The target was the ATP synthase epsilon chain from the Parcubacteria group.

Target sequence: MKIHFEITTPERQFVKDEVDSVTAMTQVGELTILNNHIPLVVPVAPGEVRVKKDGEELYFAVAGGFLEVRRELKGEPHDTRATILADSAVRVEEIEEVEAEQARQRAKKAMEEYKTTDSEKFAEATAAFERALSQLHVARRRKARGQTGIQQE

Starting minibinder: DKKKEKFDKFWEEFRKNPPKTIPEALEELAAFFREVLEEVEDEEERLEYFAFALKLYRKIRRYYRALSA

Co-folded model of the target and the binder:
């Protein structure tokens, strides 16, 4: 059974989707919201929010805030809404991919700059490029797993 | 105005007898916020209350961080 899931910051609605479950870190441990959960408002610690949708896991980083669970329509089986009310939020896989791509580009630029002028810095840049490629590969595989839903997550 | 006054009043009472731990303090704020939201149906107005609650969330964490320094 699906629930309505949202992440809202003071500036905008960051995410809105229908999902199977949402797991957030509260003051007493992890709390998982499924369909038909009772209404509540609890504080959320800075950290990871894990969302399951159709066999995929999606991860978000939030800067703390609140988790609100409420019903949209009385008596409807699919009326549960879980809202993360947070200062900021970002999808973790997107951060990792962007950061790895930026590191790759910086290293490539450094390789081009030092290729003929400084062999030690060129070697350092090449090593950084290889590390960034490995990080990018890992980030893209994790992002694809969340999209395809065929991995053991 | 009225929204801010509710949260300022909460903070004033909080300081008189603050809970010993951050989890306890944040649970008190969440309980207060829940009560406020029960009276409000308009989604735009709820977002305004959320902004004040979030400011207090940060303020409480700063308060306890300063005590542990």

Every structure and binding outcome here came from computation, and none was measured.

## Mutant 1: E35A

The binder's Glu35, on helix 2, had no lasting contact with the target. Introducing E35A brought a predicted decline in binding. Alanine made no regular contact either, so the contacts did not explain the loss. The starting design remained the baseline.

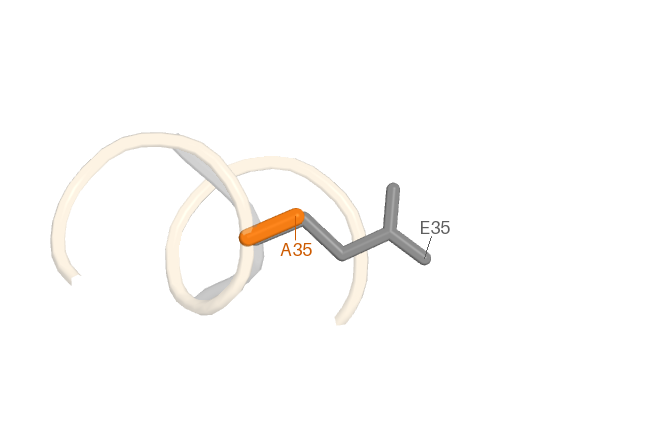
E35A, with no target residue near enough to draw; close-ups show old side chains in gray, new ones in orange and target residues in blue. The close-ups each come from a single predicted structure, whose polar contacts are dashed; the discussion ignores those that don't recur across predictions.

## Mutant 2: L26V+A30S

On binder helix 2, Leu26 lay against the target's Gln27 and Pro43, and Ala30 against Val42, Pro43 and Phe66. With L26V+A30S, predicted engagement faded sharply, and both changes were dropped. The binder could not be placed reliably, leaving no new contacts to read. Valine's shorter reach or serine's hydroxyl on a nonpolar patch might have been responsible.

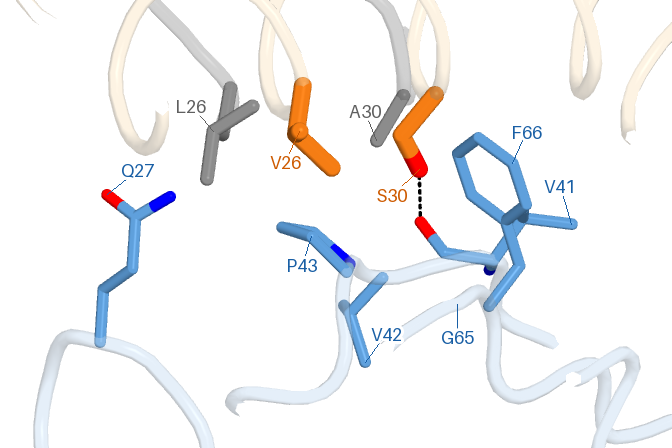
L26V+A30S with target Gln27, Val42, Pro43 and Phe66.

## Mutant 3: A51L

Ala51, on binder helix 3, did not consistently touch the target. A51L was predicted to bind more tightly and became the baseline. Leucine reached the target's Pro10, which binder Phe50 let go, while binder Arg46 settled against target Arg70. The longer hydrophobic side chain probably covered a proline ring that alanine could not reach.

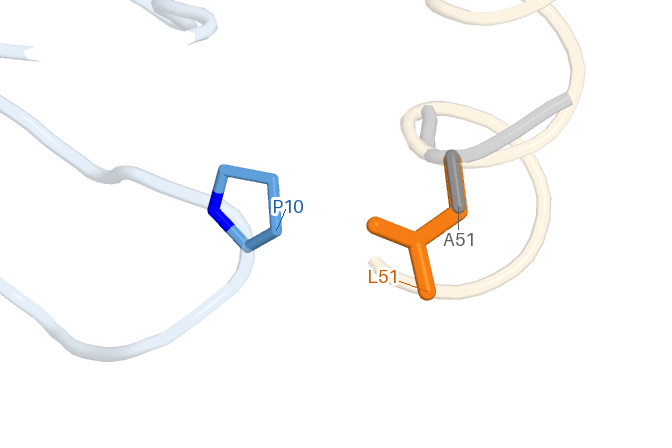
A51L with target Pro10.

## Mutant 4: A53F

The binder's Ala53, on helix 3, rested on target Phe66. Introducing A53F gave a large drop in predicted binding, and alanine stayed. The new ring only grazed target Leu85 and did not keep the Phe66 contact. Despite some gains elsewhere, binder Ala30 lost target Val42 and binder Glu43 lost its salt bridge to Arg81. There was probably too little room over Phe66 for another ring.

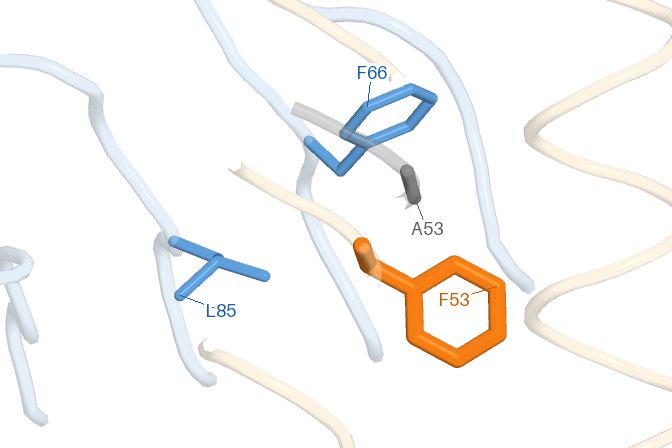
A53F with target Phe66 and Leu85.

## Mutant 5: L26M

In the baseline, binder Leu26 leaned on target Pro43. The L26M variant's modelled engagement weakened, so it was set aside. Methionine still met Pro43, but neighbouring binder Glu27 no longer did. Leucine's branched shape may have fitted this spot better than a flexible, unbranched chain.

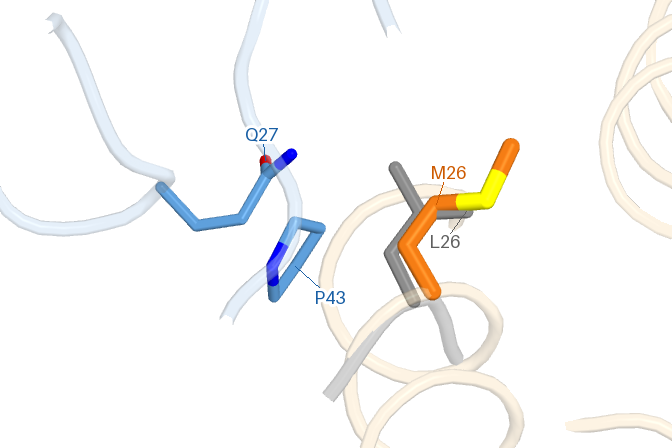
L26M with target Gln27 and Pro43.

## Mutant 6: R34Q

Arg34, on binder helix 2, lay along target Val41. R34Q was predicted to be on par with the baseline and was not adopted. Glutamine kept Val41, hydrogen-bonded to its backbone and also touched target Leu40. The positive charge seemed dispensable, and the new bond may merely have replaced bonds to water.

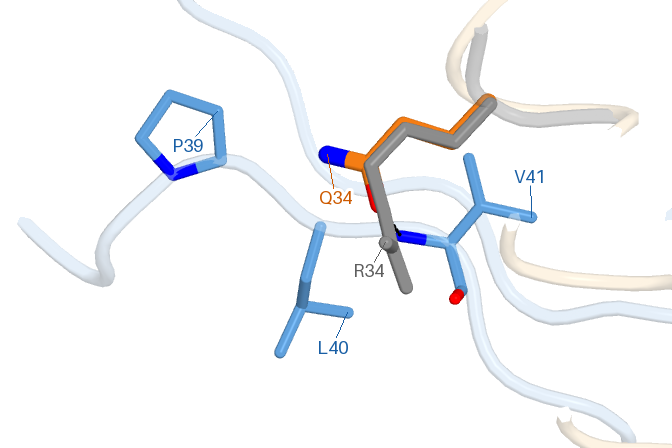
R34Q with target Pro39, Leu40 and Val41.

## Mutant 7: E27D+R34I

On binder helix 2, Glu27 touched target Pro43 and Arg34 touched Val41. Introducing E27D+R34I produced a steep predicted decline, and neither change was kept. Aspartate left Pro43 and hydrogen-bonded to target Gln27, while isoleucine stayed on Val41. Between them, binder Ala30 lost both Val42 and Phe66. Helix 2 apparently sat less snugly, though neither change could be blamed alone.

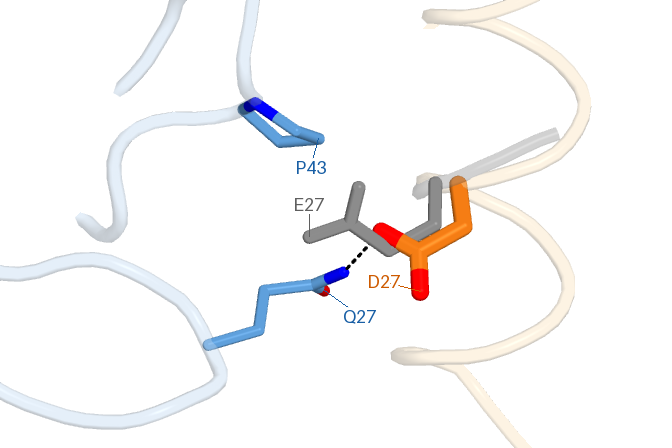
E27D with target Gln27 and Pro43.

## Mutant 8: E27M

Binder Glu27 rested against the ring of target Pro43. The E27M variant's predicted engagement held steady, and the baseline stood. Methionine made the same contact, suggesting that the side chain's carbon stretch mattered here more than its charge.

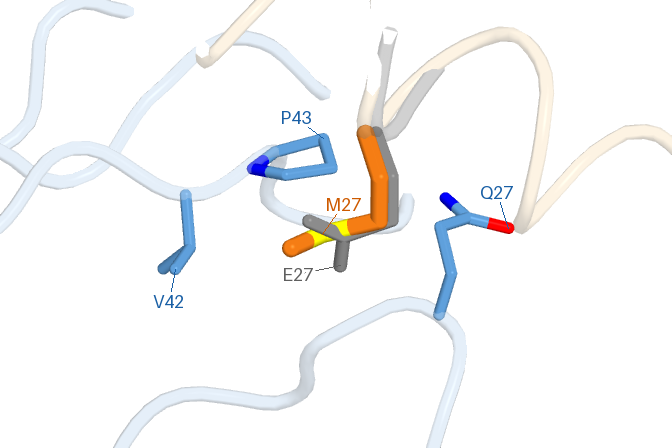
E27M with target Gln27, Val42 and Pro43.

## Mutant 9: R46E+F50L

On binder helix 3, Arg46 formed a salt bridge with target Glu68 while lying against the like-charged Arg70. Phe50 covered target Phe66, Leu85 and Ala86. R46E+F50L was predicted to bind far more loosely than the baseline and was discarded.

Glu46 paired with target Arg70 and Arg81 but now sat near the negative Glu68, and Leu50 kept only Leu85. The binder shifted, its Glu43 losing Arg70 and its Ala30 losing Val42. The new salt bridges seemingly could not offset the rearrangement and reduced hydrophobic cover, but the two changes' effects were not separated.

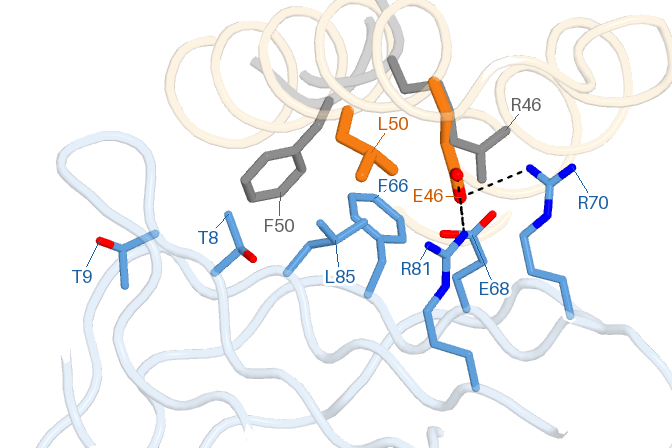
R46E+F50L with target Phe66, Glu68, Arg70, Arg81 and Leu85.

## Mutant 10: P23E+R62A

Binder Pro23, on helix 2, touched target Gln27, while Arg62, on helix 3, had no settled partner. Introducing P23E+R62A improved predicted binding, and the pair joined A51L in the baseline.

Glu23 stayed against Gln27 and added a hydrogen bond to it through the backbone. Ala62 nestled against Phe122, Ala123 and Thr126 in the target's helical region. Nearby, binder Arg58 reached Ala127, Lys59 formed a salt bridge with Glu120, and Arg61 met Glu130. Removing a bulky arginine may have let that region approach, and replacing proline freed a backbone NH. Either could have contributed.

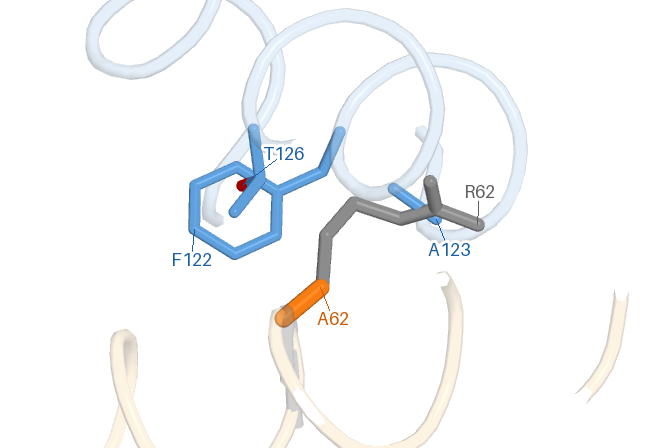
R62A with target Phe122, Ala123 and Thr126, the old binder laid onto the new pose.

## Mutant 11: F50K

Binder Phe50 now spanned the target's Thr9, Pro10, Phe66, Leu85 and Ala86. The F50K variant's predicted engagement faded, and phenylalanine was retained. Lysine formed a salt bridge with target Glu68 but kept only Leu85 of the old partners, and binder Leu54 moved from Asp87 to Leu85 and Ala86. A charge pair was apparently a poor trade for a broad ring on this largely nonpolar surface.

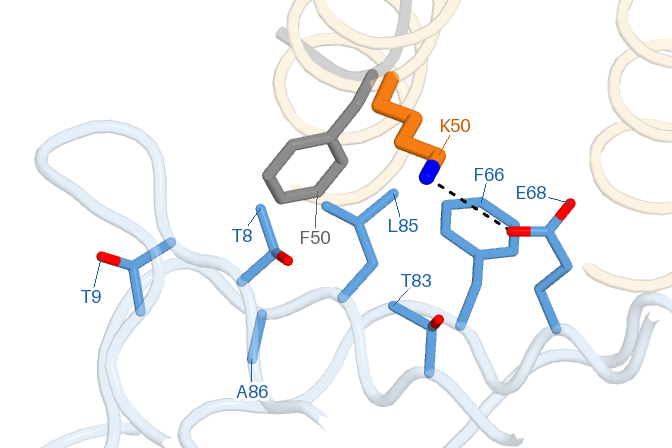
F50K with target Thr9, Phe66, Glu68, Leu85 and Ala86.

## Mutant 12: F50K+A69Q

Here the change at Phe50, which covered the patch around target Leu85, was combined with one at the binder's terminal Ala69, which only brushed target Lys115. F50K+A69Q was predicted to be looser than the baseline and was not kept. Lys50 again met Glu68 and Leu85, and Gln69 stayed at the fringe of Lys115. Since F50K alone had fared similarly, the missing ring was the likely cause.

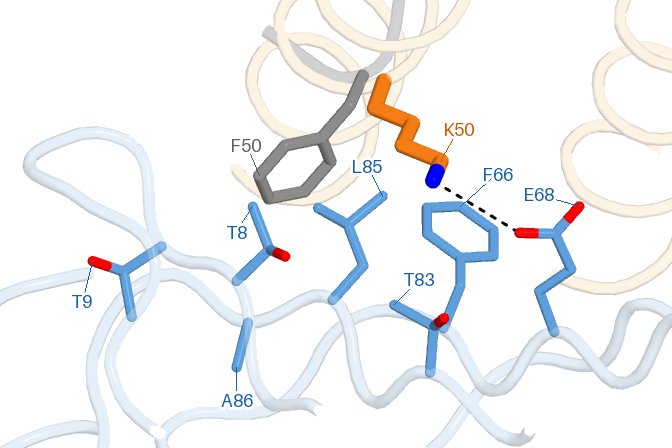
F50K, in the double mutant, with target Thr9, Phe66, Glu68, Leu85 and Ala86.

## Mutant 13: E27M

Binder Glu27 still touched target Pro43 in the updated baseline. Introducing E27M here gave no clear shift in predicted binding, so glutamate stayed. Methionine held Pro43, binder Arg65 gained target Thr126, and binder Glu23 lost its backbone bond to Gln27, as did Phe33 its contact with Val41. The position again appeared to accept either long side chain.

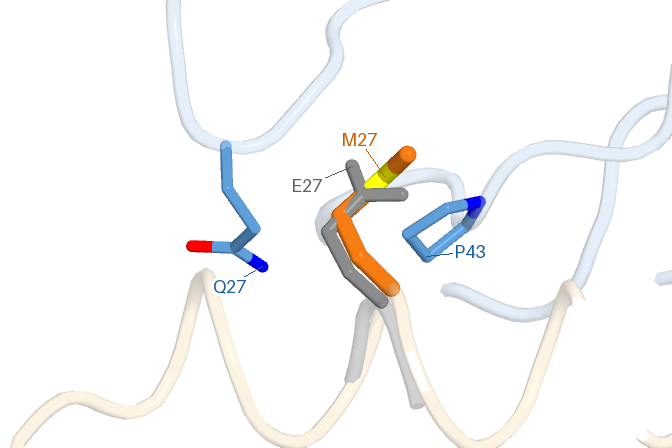
E27M with target Gln27 and Pro43.

## Mutant 14: L29V+R34V

On binder helix 2, Leu29 contacted target Phe66 and Arg34 contacted Val41. The L29V+R34V variant's modelled engagement fell sharply, and it was dropped. Both valines kept those partners, yet binder Ala30 lost Val42 and Phe66, and binder Phe33 lost Leu85. Side chains that branch next to the backbone suit helices poorly and may have unsettled this one. Ala30 had lost the same contacts in the mutant containing R34I, but neither branched residue at 34 was tested alone.

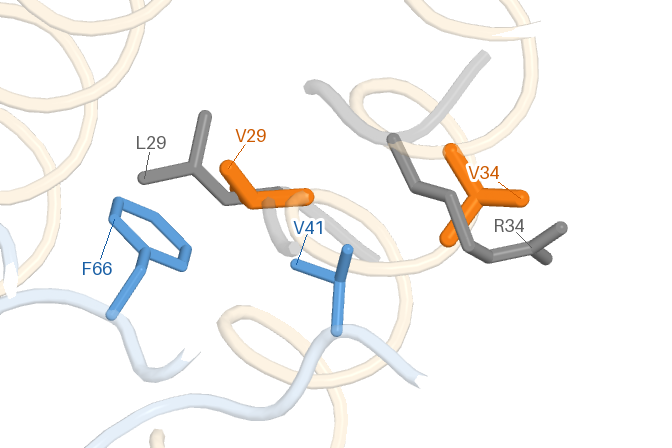
L29V+R34V with target Val41 and Phe66.

## Mutant 15: K59N

Lys59, on binder helix 3, formed a salt bridge with target Glu120. K59N was predicted to match the baseline, which was left unchanged. Asparagine lost the bridge and only skimmed target Ala123. That pairing probably added little, perhaps because binder Lys55 also paired with Glu120 in the baseline.

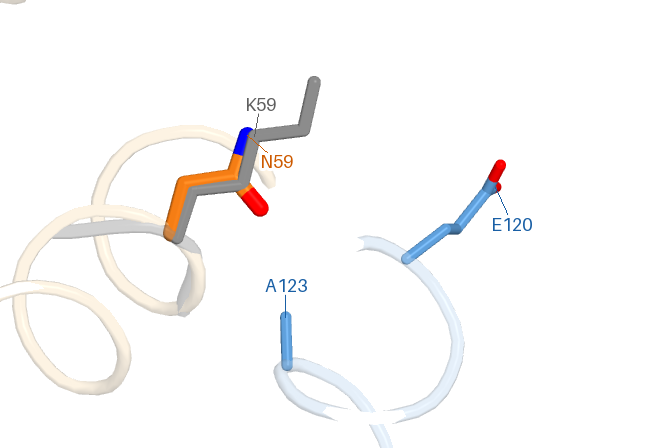
K59N with target Glu120 and Ala123.

## Mutant 16: E12D

Glu12, on binder helix 1, had no persistent target contact. Introducing E12D left predicted binding about the same, and it was not carried forward. Aspartate also stayed clear of the target, as suited a conservative change outside the interface.

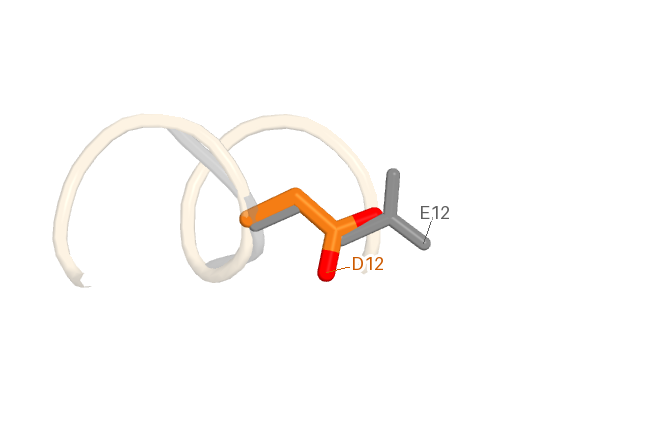
E12D, with no target residue near enough to draw.

## What the predictions favored

The best design was A51L+P23E+R62A. It was predicted to bind far better than the start, with a confidently modelled interface.

Final sequence: DKKKEKFDKFWEEFRKNPPKTIEEALEELAAFFREVLEEVEDEEERLEYFLFALKLYRKIRAYYRALSA

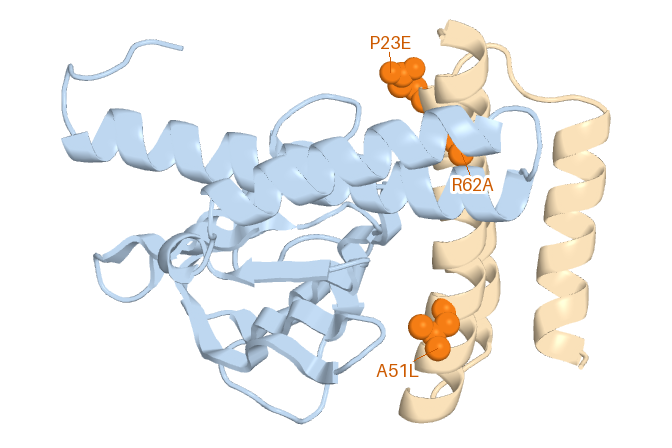
The final complex, with the target in pale blue, the binder in pale orange and side chains that differ from the start as orange spheres.

The predictions favored close hydrophobic cover of the target's Val41 to Pro43, Phe66, Leu85 and Pro10. On the binder, that meant leucine at 26 and 51, an aromatic ring at 50, and small residues at 30 and 53. Leu29, Phe33, Leu54 and Tyr57 completed this surface, the tyrosine also hydrogen-bonding to the backbone of target Val44, though none of the four was varied alone.

Around that core, binder Glu43 paired with target Arg70 and Arg81, Arg46 with Glu68, and Arg58 with Asp87. Ala62, favored together with Glu23, accompanied a second contact area on the target's helical region, where binder Ala66 also met Phe122, and Arg61 and Arg65 paired with Glu130. Methionine at 27, glutamine at 34 and asparagine at 59 were tolerated without predicted gain.

The predictions argued against bulk at 53, methionine at 26, alanine at 35 and trading the ring at 50 for a charge. They also disfavored all the paired changes that put valine or isoleucine into helix 2, and R46E+F50L. New polar bonds did not make up for lost packing, and every large predicted loss with a readable pose had separated binder Ala30 from target Val42.